The target is a DUF503 domain-containing protein from Bacillales.

Target sequence: MIIGTMTCHCRVPASTSLKDKRRVIKSVITRIKNRYNVSIAEVDMQDHQQLATIGMGVVANTKKQVERELNFALKVLDGEHELEVLSVDHWVG

Starting nanobody (VHH), numbered sequentially along the chain: QVQLQESGGGLVQAGGSLRLSCAASGSISSNAIMGWYRQAPGKQREFVAISVGGVTILAGSVKGRFTISRDNAKNTVYLQMNSLEPEDTAVYYCNVENNGKLYWGQGTQVTVSA

Predicted complex (target, then binder):
């Protein structure tokens, strides 16, 4: 059993309110949940108007499969025009 | 209503160091983002580092070489750049987000020669 995580530090540069930020973050989380078998949530910076920390986790039987699923989800974050991924902390156990 | 004054850019040899400063005028909330982006010729502007509420985030490409610090009493953010490489050559922009509004500095040129 292999478990992997990504902690993604993100910014919504056009956001002018907490509501604007949360709309973008909820949309991208929902899109990932609907397409991939990834546990995902906003795990820090919930009260900041532009910043969000998104945590993602995957369980599979190989390291290669864990990394594949996490990278698919990361591509959704990278592809969101309203979202800037600042840094990613990656861990596989 | 926030004005930014950047300083500290210049020409340096590879392996050298520079310290950038950005002082913000006006009222800045304790939750404001202060940080640095950079743009090399022909490339898109890219994230370097931010400081917010005692938390720092650095781009992966500069971790271990750059540090960001902030003096809230002076409304000033600093970028210490060590072990500079020619790939670090860019215009460095101070960026501040305060109460939903973005502010950009004029940019300061950093040139790293081989």
């Amino acid at each position: 059993m292999i478990i992997g995580t990504m902690t993604c530090h993100c910014r919504v540069p056009a956001s002018t309110s907490l509501k604007d930020k949360r709309r973008v973050i909820k949309s991208v989380i929902t899109r990932i949940k609907n397409r991939y078998n990834v546990s995902i949530a906003e795990v820090d910076m919930q009260d900041h108007q532009q910043l969000a920390t998104i945590g993602m986790g995957v369980v599979a039987n190989t390291k290669k499969q864990v990394e594949r699923e996490l990278n698919f989800a990361l591509k959704v974050l990278d592809g969101e025009h309203e979202l800037e991924v600042l840094s990613v902390d990656h861990w596989v156990g | 209503q926030v004005q930014l004054q950047e300083s500290g850019g210049g020409l340096v040899q590879a392996g050298g160091s520079l310290r950038l400063s950005c002082a913000a005028s006006g009222s800045i909330s304790s939750n404001a983002i202060m940080g640095w982006y950079r743009q090399a010729p022909g490339k898109q502007r890219e994230f370097v580092a931010i400081s917010v509420g005692g938390v720092t985030i650095l781009a992966g490409s500069v971790k271990g070489r750059f540090t960001i610090s902030r003096d809230n009493a002076k409304n000033t953010v600093y970028l210490q750049m060590n072990s500079l490489e020619p790939e670090d050559t860019a215009v460095y922009y101070c960026n501040v987000e305060n109460n939903g509004k973005l502010y950009w500095g004029q940019g300061t040129q950093v040139t790293v020669s081989a």

All structures and outcomes here are computed by a structure prediction model, and none is measured.

## Round 1: Leu58Ile and Gly100Asn

The starting design, the initial reference, receives Leu58Ile in CDR2 and Gly100Asn in CDR3. Leu58 grazes target Ser87, and Gly100 lies lightly against target Ser15, Thr16, Gln49 and Gln50. The variant ranks worse and is dropped. The model cannot place it reliably. A side chain at position 100 may crowd the target's loops, but either mutation could be responsible.

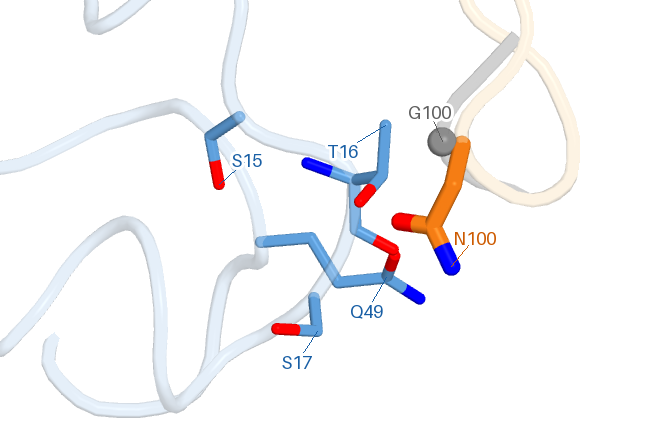
Gly100Asn laid onto the earlier pose near target Ser15, Thr16, Ser17 and Gln49, with the old side chain gray, the new one orange and target residues blue. Only one of the repeated predictions is pictured each time, with dashes for its possible hydrogen bonds; a bond that most other predictions lack is treated as absent in the text.

## Round 2: Ile50Leu

Ile50Leu alters a CDR2 residue that rests against target Leu51. Predicted affinity is higher, and the variant becomes the reference. Leu50 makes only light contact with target Leu51 and Leu86, so the contacts do not readily explain the gain. Moving the side chain's branch point may ease its fit between these hydrophobic residues.

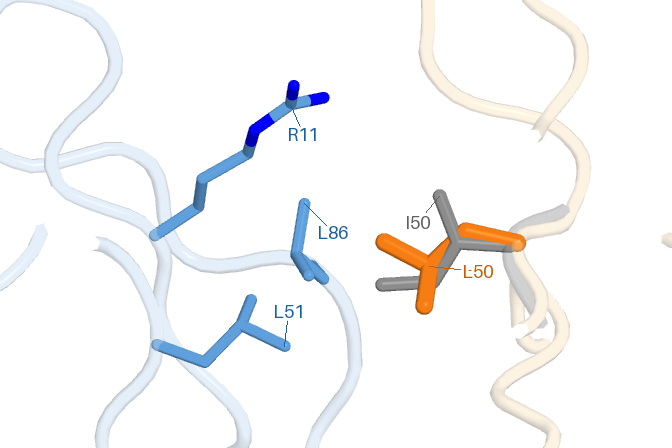
Ile50Leu with target Arg11, Leu51 and Leu86.

## Round 3: Leu50Tyr and Glu97Asp

Leu50Tyr is paired with Glu97Asp in CDR3. In the reference, Leu50 brushes target Leu51 and Leu86, while Glu97 hydrogen-bonds to target Gln49 and lies against Gln50. The pair is strongly disfavored by the calculation and is discarded. No dependable complex emerges. Tyrosine may be too bulky, or aspartate too short to reach the glutamines, and the two effects cannot be separated.

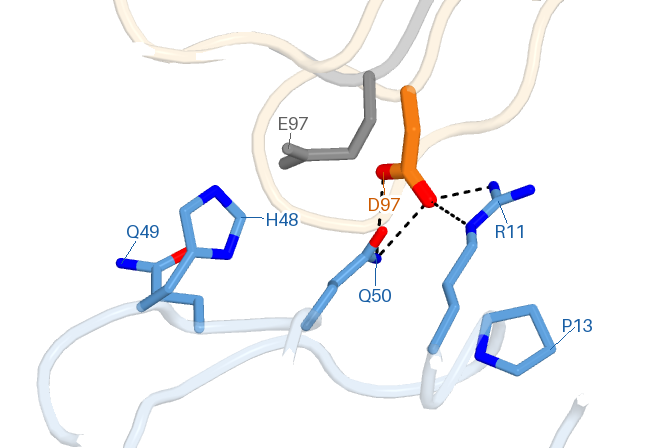
Glu97Asp with target Arg11, His48, Gln49 and Gln50.

## Round 4: Glu97Tyr

Glu97Tyr replaces the glutamate that contacts target Gln49 and Gln50 with an aromatic residue. By the model, this variant is far less likely to bind, so Glu97 stays. Its position on the target is uncertain. Tyrosine can still form hydrogen bonds, but a rigid, uncharged ring probably cannot reproduce the fit of a flexible carboxylate side chain.

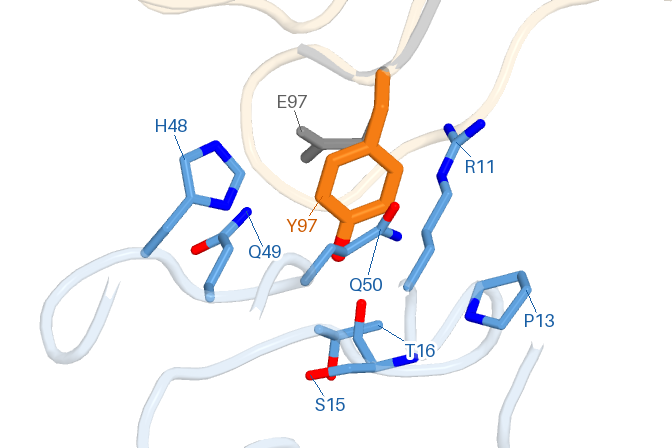
Glu97Tyr laid onto the earlier pose near target Arg11, His48, Gln49 and Gln50.

## Round 5: Ile57His

Ile57His changes a CDR2 residue that sits against His9 and Leu86 on the target's strands. The predicted effect is strongly negative, and Ile57 is retained. The model finds no convincing arrangement for the complex. A flat, polar imidazole is plausibly a poor substitute for the branched hydrocarbon that covers target Leu86.

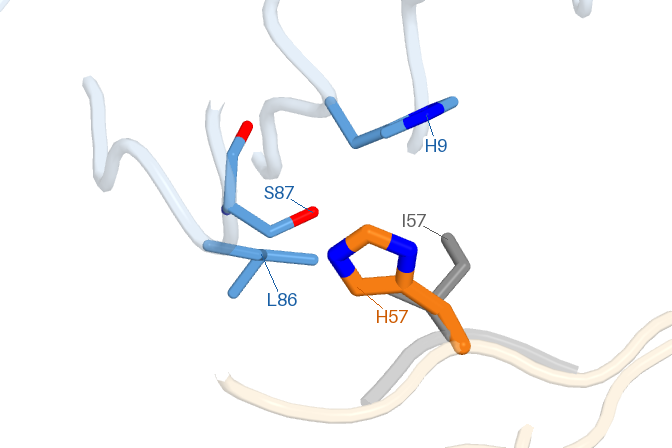
Ile57His laid onto the earlier pose near target His9, Leu86 and Ser87.

## Round 6: Glu97Ala

Glu97Ala trims the binder's partner for target Gln49 and Gln50 to a methyl group. Predicted affinity is much lower, and the reference stands. Again the binder has no reliable placement. Since both a small and a large replacement fare badly, excess bulk cannot be the whole explanation, and glutamate's reach and carboxylate probably matter.

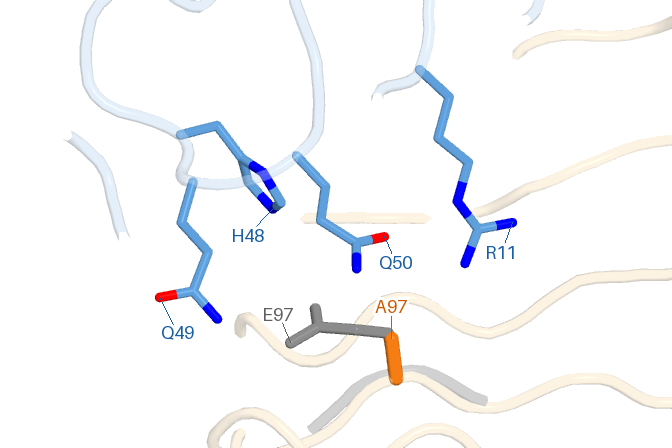
Glu97Ala laid onto the earlier pose near target Arg11, His48, Gln49 and Gln50.

## Round 7: Asn95Trp

In CDR3, Asn95Trp replaces a residue that hydrogen-bonds to target Arg11. The variant ranks worse and is set aside. Trp95 lies against Arg11 without the hydrogen bond. Binder Leu50 settles more firmly on target Leu51, but binder Ile33 loses its packing with Arg11, as does Ile57 with target Leu86. The large indole appears to disturb its surroundings while giving up a useful polar contact.

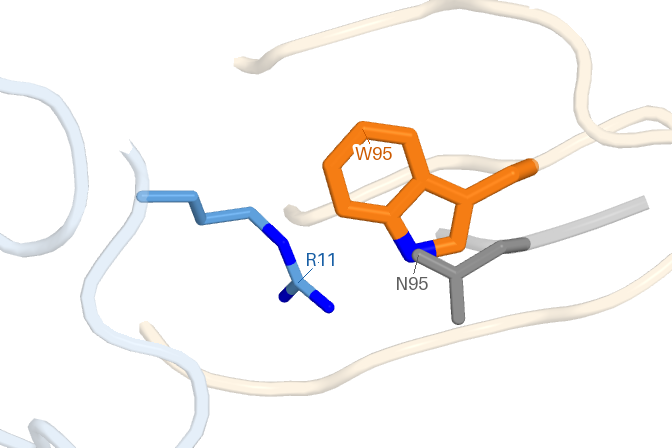
Asn95Trp with target Arg11.

## Round 8: Val52Trp and Ile57Tyr

Val52Trp and Ile57Tyr put aromatic residues into CDR2, where Val52 contacts target Leu51 and Ile57 contacts target His9 and Leu86. The calculation strongly disfavors the combination, which is not kept. The resulting pose is too uncertain to interpret. Rings may fit this surface less well than compact aliphatic side chains, consistent with Ile57His, although neither mutation is isolated here.

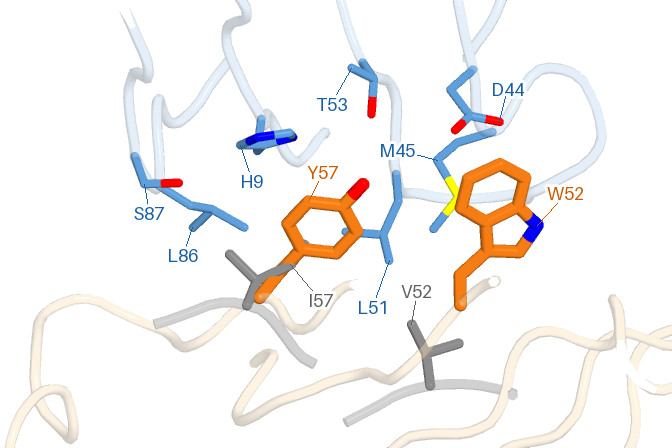
Val52Trp and Ile57Tyr with target His9, Met45, Leu51 and Leu86.

## Round 9: Asn99Thr

Asn99Thr modifies a CDR3 residue in marginal contact with target Gln49. Predicted affinity is essentially unchanged, and the reference keeps Asn99. Threonine makes the same glancing contact, which suggests that the asparagine amide contributes little.

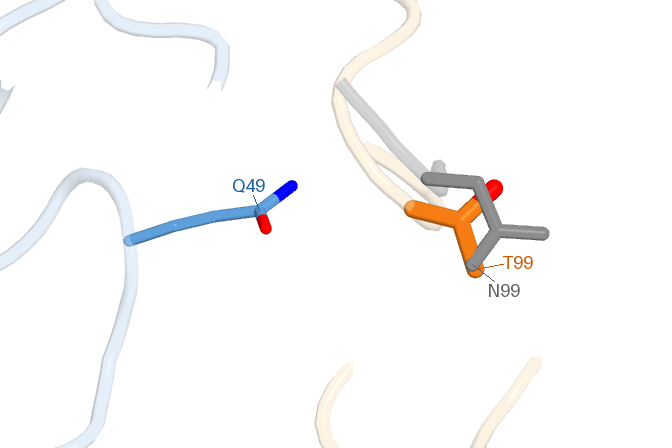
Asn99Thr with target Gln49.

## Round 10: Glu97Leu and Gly100His

Glu97Leu and Gly100His are combined in CDR3. Glu97 engages target Gln49 and Gln50, and Gly100 skims target Thr16 and Gln49. The model rates this design far less likely to bind, and it is discarded. It yields no trustworthy pose. Removing the glutamate could suffice, given the earlier single mutations, so the effect of His100 remains unknown.

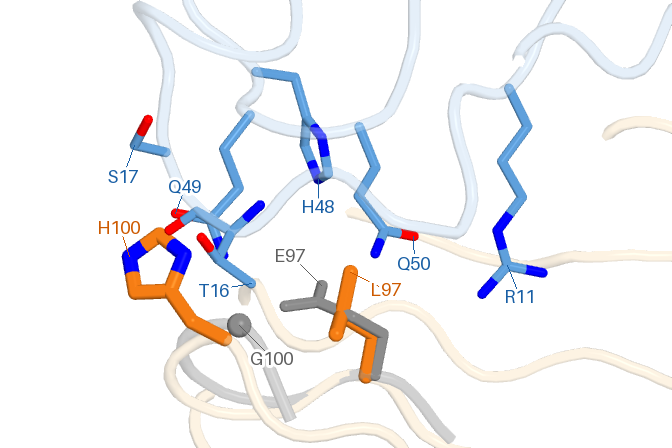
Glu97Leu and Gly100His laid onto the earlier pose near target Thr16, His48, Gln49 and Gln50.

## Round 11: Asn99Leu

Asn99Leu makes the residue at the edge of target Gln49 hydrophobic. The variant ranks about level with the reference and is not adopted. Leucine also just brushes Gln49. With polar and nonpolar side chains faring alike, position 99 seems peripheral to the interface.

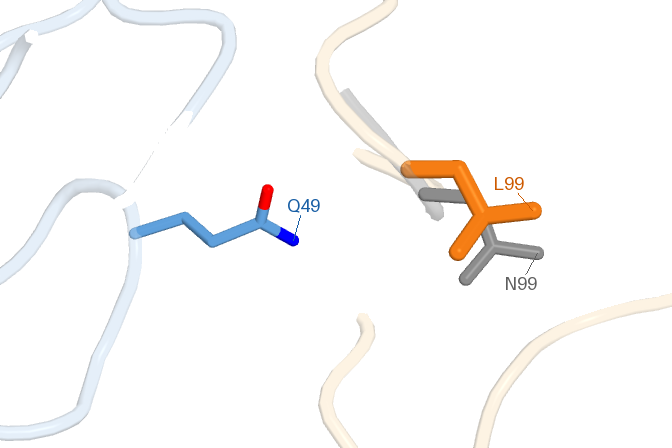
Asn99Leu with target Gln49.

## Round 12: Leu102Ile

Leu102Ile alters a CDR3 residue that only grazes target Arg11. The predicted effect is neutral, so the reference is unchanged. Ile102 now rests against target Pro13, but this added nonpolar contact apparently offers no net advantage.

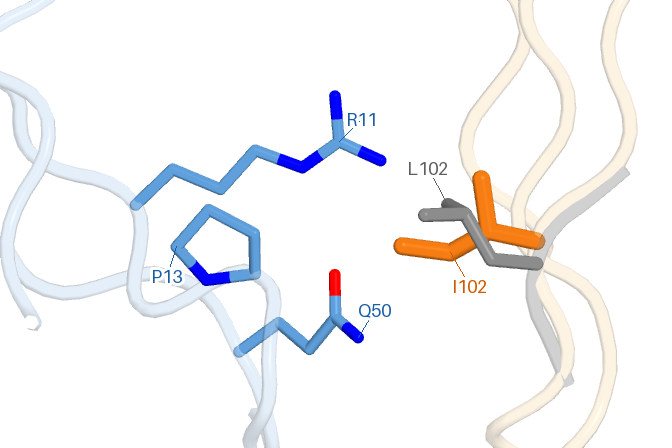
Leu102Ile with target Arg11, Pro13 and Gln50.

## Round 13: Ala59Trp and Glu97Ser

Ala59Trp in CDR2 accompanies Glu97Ser. Ala59 has slight contact with target Leu86, and Glu97 meets target Gln49 and Gln50. Predicted affinity falls sharply, and both mutations are dropped. The model does not settle on a credible complex. Serine is polar but short and uncharged, and the result matches every other loss of Glu97, so it says little about Trp59.

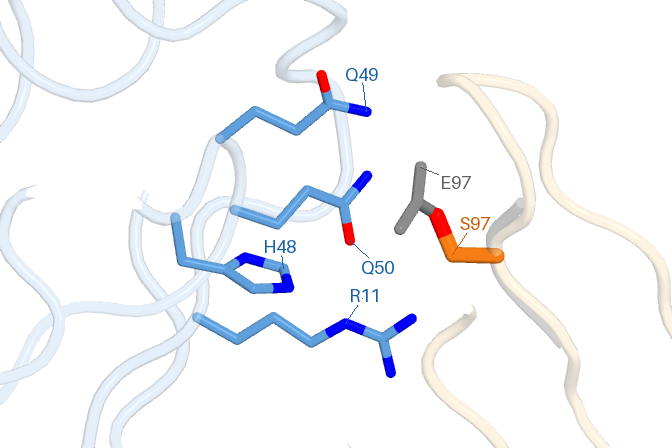
Glu97Ser laid onto the earlier pose near target Arg11, His48, Gln49 and Gln50.

## Round 14: Leu102Asn

Leu102Asn places an amide where leucine lightly meets target Arg11. The calculation favors this variant, which becomes the reference and carries Leu50 forward. Asn102 hydrogen-bonds to Arg11 and to the backbone of target Pro13. An amide can both accept and donate hydrogen bonds, which probably lets it use polar groups that leucine and isoleucine cannot satisfy.

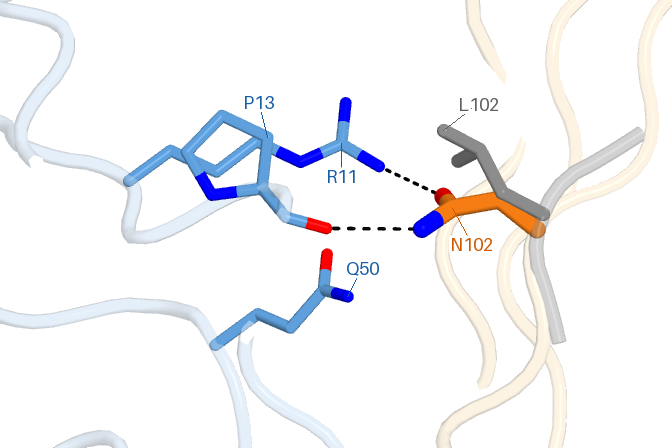
Leu102Asn with target Arg11, Pro13 and Gln50.

## Round 15: Ala32Ser and Val55Thr

Ala32Ser in CDR1 and Val55Thr in CDR2 each introduce a hydroxyl at a position with no persistent target contact. The pair ranks better, and both mutations join the reference. Neither new residue contacts the target consistently, so the contacts do not explain the gain. An indirect effect on loop conformation is possible, but neither mutation can be credited alone.

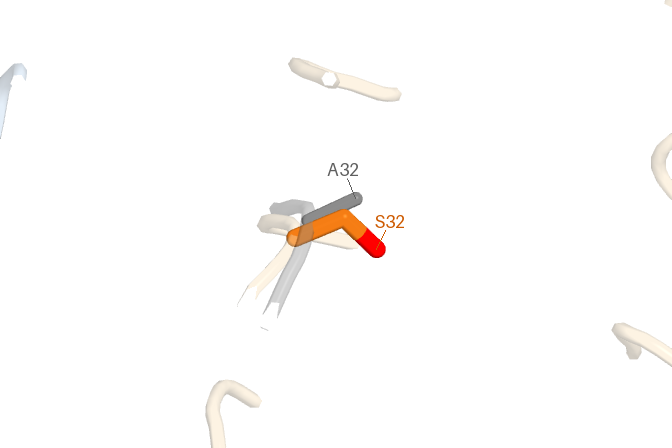
Ala32Ser, with no target residue close enough to be drawn.

## Round 16: Ile33Tyr and Asn102Met

Ile33Tyr in CDR1 is combined with Asn102Met. Ile33 nestles against target Arg11, His48 and Leu51, while Asn102 hydrogen-bonds to Arg11 and the Pro13 backbone. The predicted effect is strongly negative, and the reference holds. Tyr33 hydrogen-bonds to Arg11 and lies against it and Leu51, but no longer rests on His48. Met102 merely skims target Arg11 and Gln50. Elsewhere, binder Ile57 loses its packing with target Leu86, and Glu97 with Gln50. Lost hydrogen bonds at 102 and added bulk at 33 may both contribute.

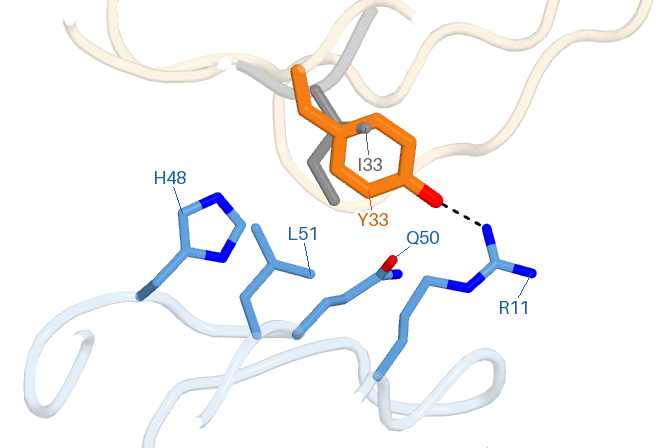
Ile33Tyr with target Arg11, His48, Gln50 and Leu51.

## The final design

The best design is the round 15 variant, carrying Ala32Ser, Ile50Leu, Val55Thr and Leu102Asn. It ranks far better than the start, and its interface is predicted with confidence.

Final sequence: QVQLQESGGGLVQAGGSLRLSCAASGSISSNSIMGWYRQAPGKQREFVALSVGGTTILAGSVKGRFTISRDNAKNTVYLQMNSLEPEDTAVYYCNVENNGKNYWGQGTQVTVSA

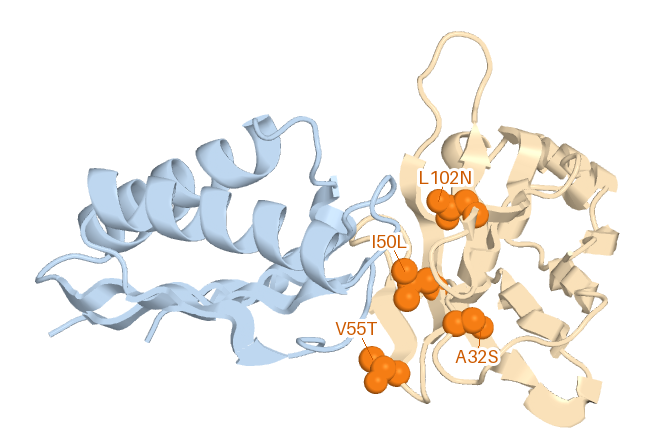
The whole final complex, with the target pale blue, the binder pale orange and side chains that differ from the start as orange spheres.

## What the target wants from a binder

The predictions favor polar partners around target Arg11. Binder Tyr37, Asn95 and Asn102 all hydrogen-bond to it, with Tyr37 also engaging target Glu84 and Asn102 the Pro13 backbone. At the neighboring target loop they favor glutamate at binder position 97, which lies against Gln50. Every variant lacking it ranks far worse, although its hydrogen bond to Gln49 is not evident in the final model. There, the backbones of binder Gly100 and Asn31 bond to target Gln49 and His48, respectively.

On the hydrophobic surface, the predictions favor compact aliphatic side chains. Binder Ile33, Leu50 and Val52 cover target Leu51, with Val52 also reaching Met45, and Ile57 covers target His9 and Leu86. Framework Phe47 contacts target Leu86, and Lys63 forms a salt bridge with target Asp89, though neither is varied here.

The calculation disfavors replacing Glu97, tryptophan at 95 and histidine at 57. Aromatic residues at 33, 50, 52 and 59, and side chains at 100, appear only in poorly ranked pairs, so they warrant caution without being individually ruled out. Position 99 tolerates both polar and nonpolar replacements, and Ser32 with Thr55 is favored for reasons the contacts do not reveal.